# A nanobody against a SUKH-4 immunity protein

The starting design is a 112-residue nanobody set against the SUKH-4 immunity protein of an Actinomycetes toxin-antitoxin system. All structures and binding outcomes here are computational estimates, and none has been measured.

Target: MPTREQYLELWGEDNTVVPPLAEWRSSFSAPSSAWPEVDLLPLDMSVAFTAYLDGEYELFDQFEVRYEEEGDSQVFVILGKQPGTATNFFALDPDTGIVHLMDPEAVTLEQVNASYAVFMEFLYRFAQFVEADDGEETRPARAEVLEQELRVLDPTAFADREHYWPMLMMLLKGEL

Starting design: EVQLVESGGGLVQAGGSLRLSCVASGIIDGLYFMAWYRQPPGNERDWVATILGKLIDYADSVKGRFTVSRDNAKNTLYLQMNSLEPEDTATYYCWDFGNRIWGQGTLVTVSS

In silico complex, binder last:
Amino acid sequence: MPTREQYLELWGEDNTVVPPLAEWRSSFSAPSSAWPEVDLLPLDMSVAFTAYLDGEYELFDQFEVRYEEEGDSQVFVILGKQPGTATNFFALDPDTGIVHLMDPEAVTLEQVNASYAVFMEFLYRFAQFVEADDGEETRPARAEVLEQELRVLDPTAFADREHYWPMLMMLLKGEL
Amino acid sequence: EVQLVESGGGLVQAGGSLRLSCVASGIIDGLYFMAWYRQPPGNERDWVATILGKLIDYADSVKGRFTVSRDNAKNTLYLQMNSLEPEDTATYYCWDFGNRIWGQGTLVTVSS
């Protein structure tokens, strides 16, 4: 796992926000392994992530999603959104620590990462990939290497080829 | 709510040029994460080019001949196709990653 100084060096001090990680550790049911030691989140991470939200939504707010089946509901915490969309949120499940991509208006849900900690690592590795870009001639091969590293870190992120990380990697490799 | 509409296809002689447009409605932040694909008659859909923020990638078969650009003020993605060959004959589609939607396609036919 990267250190706090490594995150700040890569993302930039003025491109980070501090989530209430201590409060989450103490109040959420998620296992302790879901939480990183580092209490940072990037504000803007290229095409992959942005913490800048539109409209009435605020970072780290909780919101409820109701499922028509069985009448169940679930609470999520907003971490950020997919750039270029209005409401495709990266959402933390406080009970499991799983990070989802979720659109509350379309009521869609897909798993992104098995935990908040590994989601942070994916964002870090993606930032390194972007920072080291040297053009289209090498980008597909470099994306293949990154994908293999990410599969080791979180195989569940790649369980469905139509999910977020697999789709992003396929686009970078020119294989979608 | 989000829709993509391609246009600009048509019949063109080999060596000619066409510019395709993909107008996106309902996208708020500009065109960050979009791609062009094509489906030759009777064949599978093939990747053509991608815009990922400032990063642009092209399939080997179109490098040097095709250029992707965008105009965020018009919510329009463009594909400039030069030096067209009969092998470029296909229905061309744009695709938006964030909203996971396809356009309806525009047919390009390149005659010899």

Numbering runs sequentially along each chain, without an antibody scheme. The binder's F33, W95 and F97 cover a hydrophobic helical patch that includes target M167, L168 and L171. CDR1 also meets the target's K81 to A86 stretch, CDR2 lies against target R139, and R100 in CDR3 pairs with target E110. Each mutant is compared with the parent sequence, the best design up to that point, and every swap is in the binder.

## CDR2 and CDR3 around the helical patch

I56E leaves computed binding about the same. This CDR2 residue hydrogen-bonds to target R139 through its backbone, which glutamate does too, so the side chain probably matters little. I56 stays.

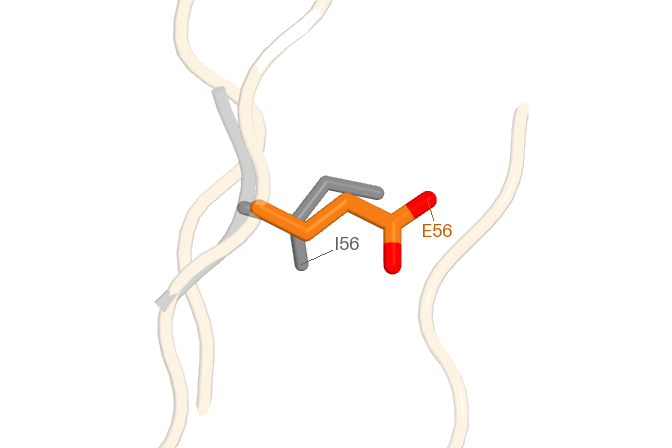
I56E is shown without nearby target residues, in close-up colours of gray for the old side chain, orange for the new and blue for any target residues. The close-ups each come from a single predicted structure, whose polar contacts are dashed; the description keeps to bonds found in a majority of the models.

G98L is expected to reduce affinity. The CDR3 glycine makes a backbone hydrogen bond to target N88, and the mutant cannot be placed reliably. A bulky nonpolar group may fit poorly beside this target loop.

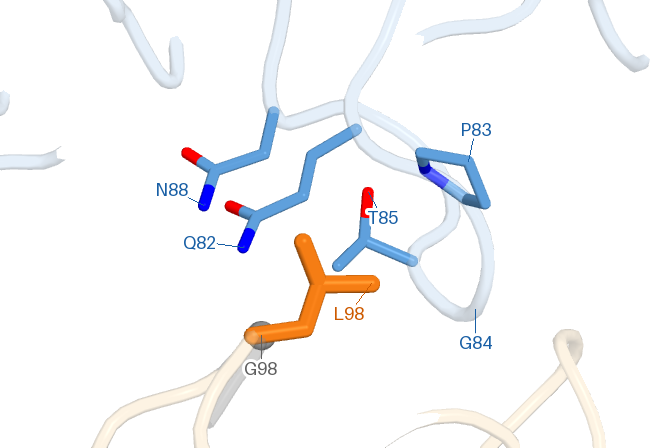
G98L is overlaid on the parent's pose beside target Q82, P83, G84, T85 and N88.

With L52K, computed binding goes down sharply. In the parent, this CDR2 leucine rests on target V47 and L172. The mutant has no dependable pose, but burying a charge among those hydrophobic side chains is a likely cost.

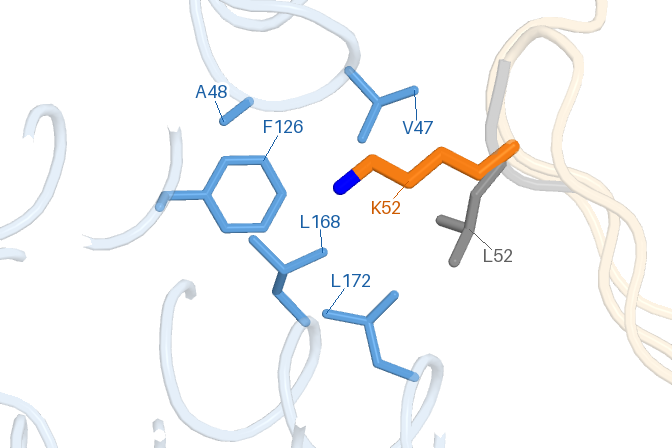
L52K is overlaid on the parent's pose near target V47, F126, L168 and L172.

A35Y+F97M comes out far behind in the prediction. A35 in CDR1 has no consistent target contact, whereas F97 touches target Q82, Y164, M167, L168 and L171. Losing that ring or crowding in a tyrosine could each be responsible, and the mutant's placement is uncertain.

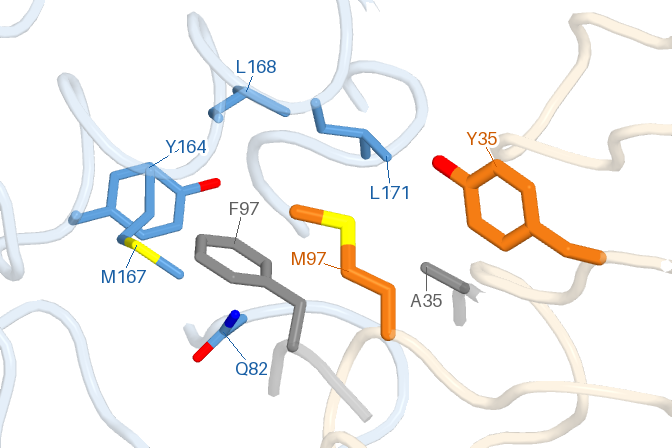
A35Y+F97M is shown with target Q82, Y164, M167, L168 and L171.

R100A is predicted to diminish binding greatly. The arginine forms a salt bridge with target E110 and a hydrogen bond to the backbone of target E162. Alanine's methyl group can supply neither, which may be why no convincing pose emerges.

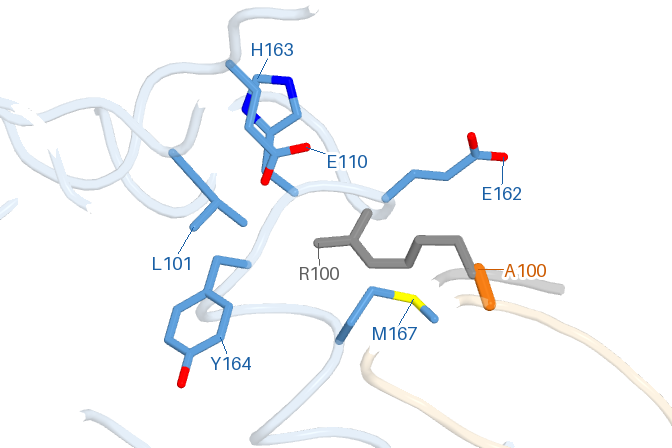
R100A is shown with target E110, E162, Y164 and M167.

## CDR1 and CDR2 from target V47 to R139

F33T makes the modelled interaction much stronger. The CDR1 phenylalanine contacts target V47, L168 and L171, while threonine keeps only V47. Binder N99 also gains a hydrogen bond to the backbone of target G84. The ring may have crowded the interface, with the smaller residue letting neighbouring loops settle. F33T enters the parent sequence.

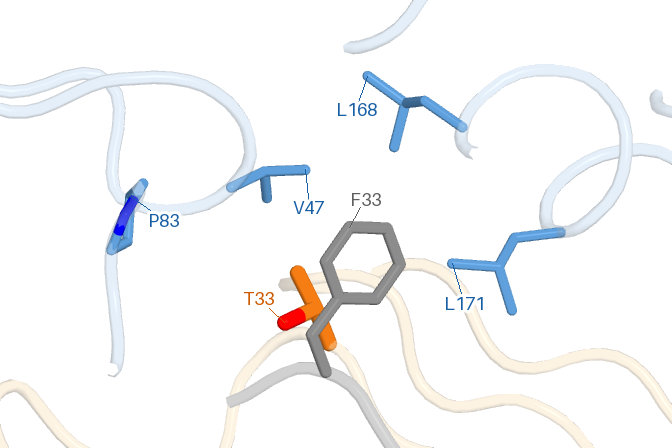
F33T is shown with target V47, P83, L168 and L171.

Y32I+Y58H is expected to enhance affinity. In CDR1, a tyrosine that only grazes target S46 becomes an isoleucine lying against the nonpolar V47 and P83. In CDR2, histidine turns a marginal contact with target E136 into a hydrogen bond. Binder K63 also gains salt bridges to target E136 and E137. Neither swap can be credited alone, and both are carried forward.

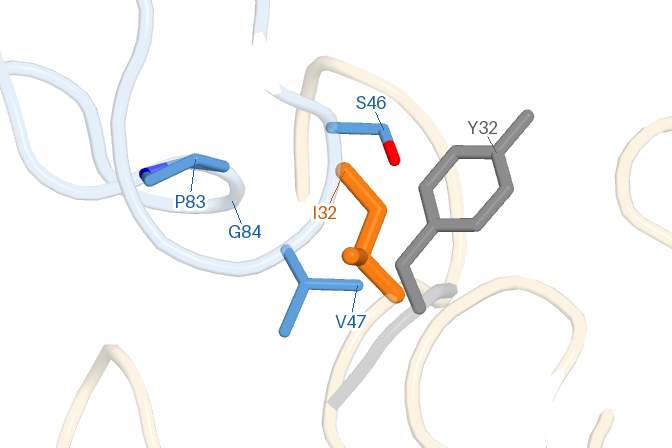
Y32I is shown with target S46, V47, P83 and G84.

Computed binding drops steeply with L55P. Leucine leans on target D133 and R139, but proline makes no lasting contact, and neighbouring I56 loses its backbone hydrogen bond to R139. Proline's constrained backbone probably reshapes this part of CDR2, and the parent keeps L55.

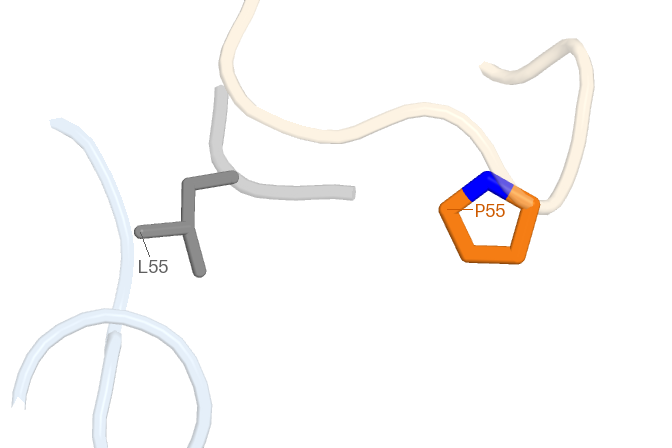
L55P is shown with the parent overlaid on the mutant's pose and no target residue near enough to draw.

T50Y comes out ahead in the prediction. Threonine at this CDR2 site scarcely reaches target L171. Tyrosine lays its ring against target L171 and L172 and hydrogen-bonds to R139, apparently suiting a spot where hydrophobic surface meets a charged edge. Binder D57 loses its salt bridge to R139 in the process. T50Y joins the parent sequence.

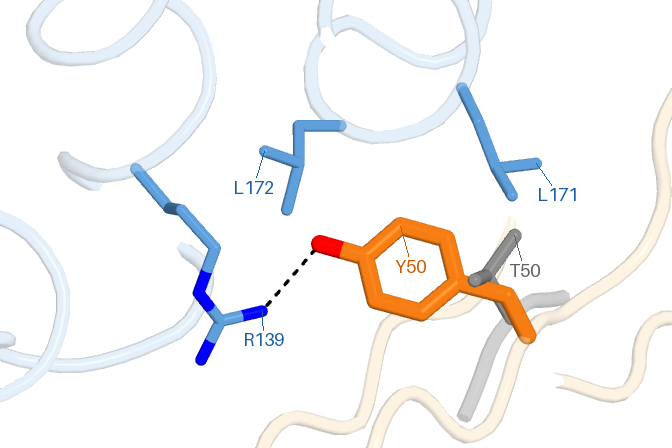
T50Y is shown with target R139, L171 and L172.

## Charged edges and the target's P83 loop

R100M makes the modelled interaction much weaker. Methionine preserves the contact that arginine now has with target M167, but loses the E110 salt bridge and the bond to the E162 backbone. Together with R100A, this suggests that the position depends on arginine's charged tip.

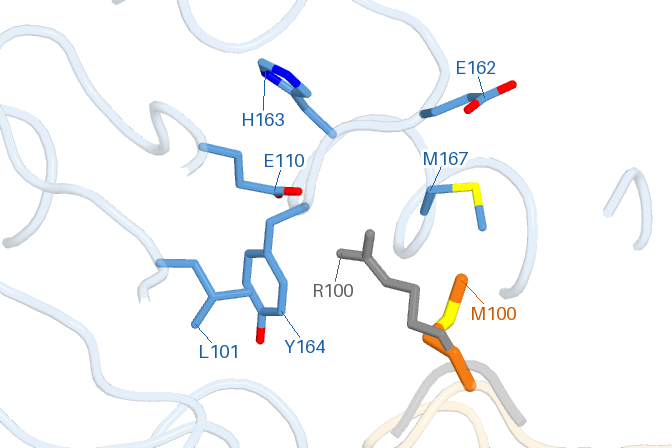
R100M is shown with target E110, E162, Y164 and M167.

I32V has little effect on predicted affinity. Valine, one carbon smaller, only skims target S46, V47 and P83, where isoleucine sits against P83. That close contact seems dispensable, though I32 remains in the parent.

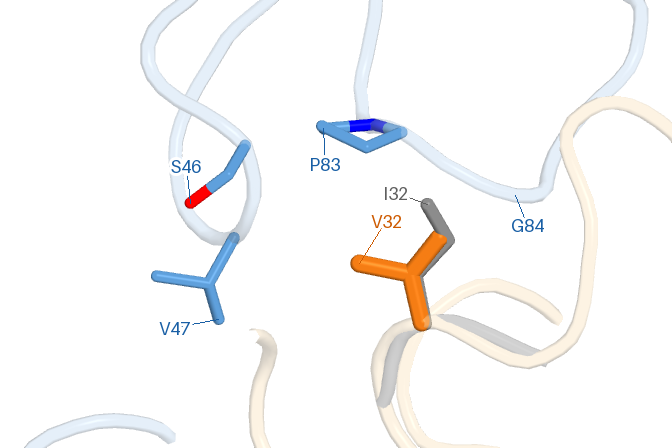
I32V is shown with target S46, V47, P83 and G84.

D29K comes out about level in the prediction. The CDR1 aspartate pairs with target K81 but also lies near the like-charged D54. Lysine gives up both, keeps a hydrogen bond to the backbone of target G84 and extends along G84 to A86. The lost attraction may be offset by relieved repulsion and new packing. The swap is not kept.

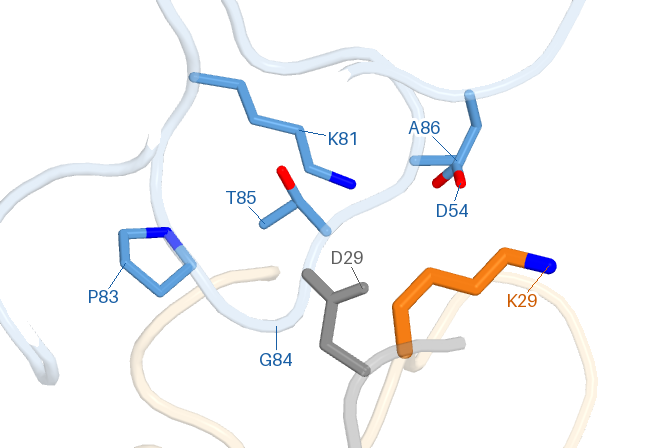
D29K is shown with target D54, K81, G84, T85 and A86.

L55K+D57N is expected to reduce affinity severely. Lysine gains a salt bridge with target D133, and asparagine removes a like charge beside target E136. However, position 55 no longer touches target R139, binder Y50 loses its hydrogen bond to that arginine, and binder L52 leaves target L171. These losses plausibly outweigh the better charge match, although the two swaps cannot be separated.

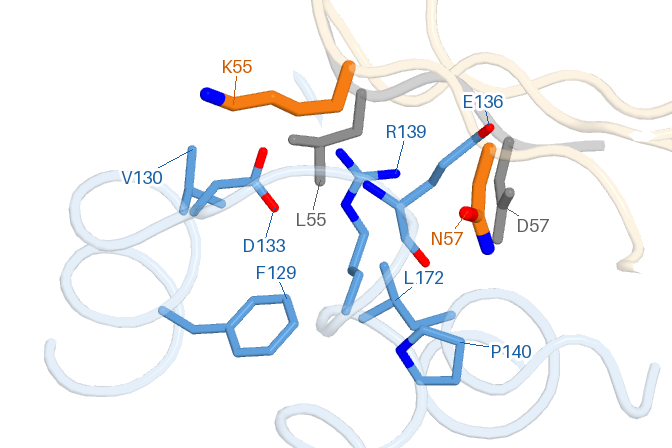
L55K+D57N is shown with target D133, E136, R139 and L172.

## The hydrophobic centre and its rim

With G98A, computed binding holds steady. Glycine now only brushes the target loop around Q82. Alanine adds a contact with Q82, while binder I28 replaces N99 against target T85. There seems to be room for a methyl group but no clear benefit, so G98 stays.

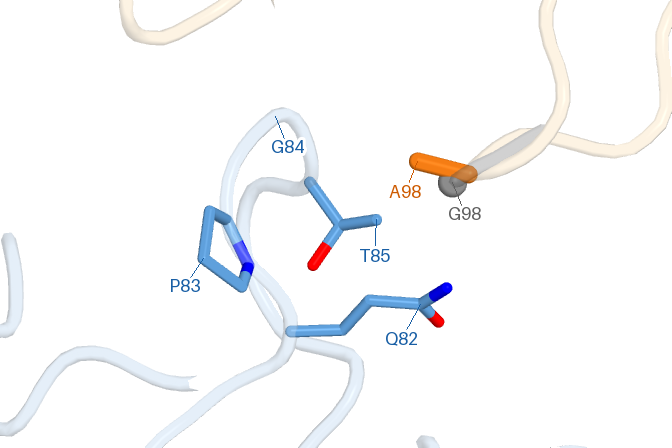
G98A is shown with target Q82, P83, G84 and T85.

L52W is predicted to diminish binding substantially. Tryptophan retains leucine's contacts with target V47, L171 and L172 and adds F126 and L168. Meanwhile, binder F97 loses target L171, and binder R100 loses target M167. The large ring may win its extra contacts by displacing CDR3.

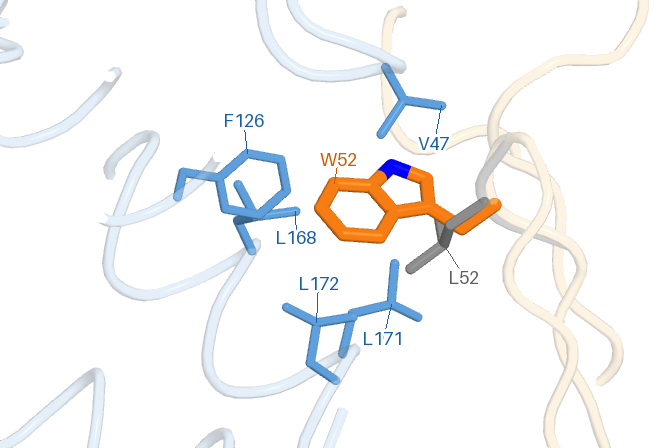
L52W is shown with target V47, F126, L168, L171 and L172.

I28T leaves the modelled interaction about as strong as before. The CDR1 isoleucine touches target D54 and A86, whereas threonine hardly reaches D54. This packing appears to contribute little, and the parent is unchanged.

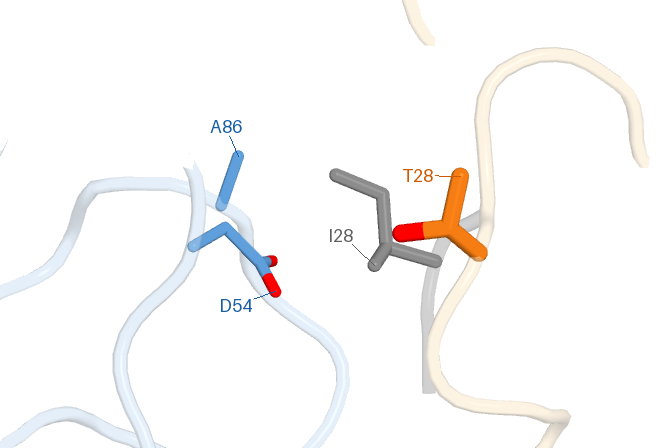
I28T is shown with target D54 and A86.

D57Y falls far behind in the prediction. Tyrosine removes the like charge near target E136 and reaches P140 and G174, but binder Y50 loses both its hydrogen bond to target R139 and its contact with L172. A second large ring in this part of CDR2 may push Y50 out of place.

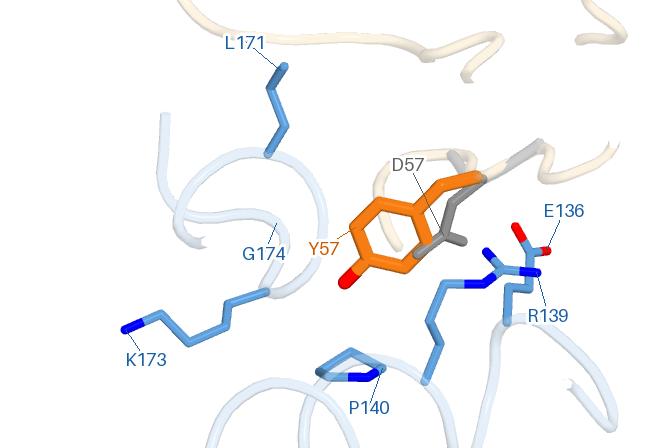
D57Y is shown with target E136, R139, P140 and G174.

For G98N, expected affinity is essentially unchanged. Asparagine hydrogen-bonds to target Q82, N88 and the backbones of V47 and P83, while binder R100 loses contact with target M167. Polarity may explain why it is tolerated where leucine, in an earlier parent, is not. The contacts do not explain why the new bonds bring no gain, and G98 is retained.

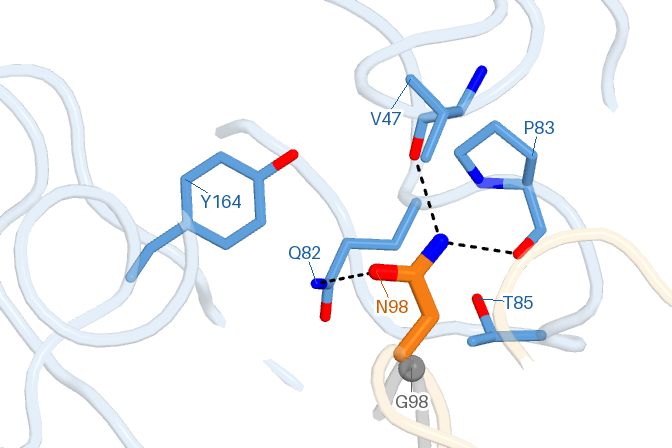
G98N is shown with target V47, Q82, P83, T85 and Y164.

## The whole interface

The best design carries F33T+Y32I+Y58H+T50Y. It is predicted to bind far better than the starting design, and its interface is modelled with confidence.

Final design: EVQLVESGGGLVQAGGSLRLSCVASGIIDGLITMAWYRQPPGNERDWVAYILGKLIDHADSVKGRFTVSRDNAKNTLYLQMNSLEPEDTATYYCWDFGNRIWGQGTLVTVSS

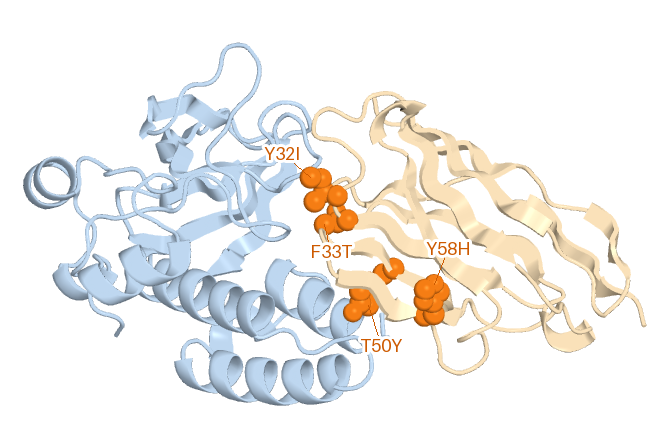
The final complex is shown with the target in pale blue, the binder in pale orange and the side chains changed by F33T+Y32I+Y58H+T50Y as orange spheres.

The predictions favor hydrophobic side chains of the right size over target V47 and the M167 to L172 patch. On the binder, that means a small threonine at 33, leucine at 52 and a tyrosine at 50 that also bonds to target R139. W95 and F97 complete the cover, though neither is tested alone. At the edges, the predictions favor arginine at 100 against target E110 and E162, and leucine at 55 beside target R139. I32 and H58 are supported only as a pair.

Binder positions 28, 29, 32 and 56 each tolerate a swap, and 98 accepts glycine, alanine or asparagine. The predictions argue against lysine or tryptophan at 52, proline at 55, tyrosine at 57, leucine at 98 and nonpolar replacements at 100. Above all, they disfavor extra contacts or better charge pairing that come at the expense of CDR3's packing or CDR2's hold on target R139.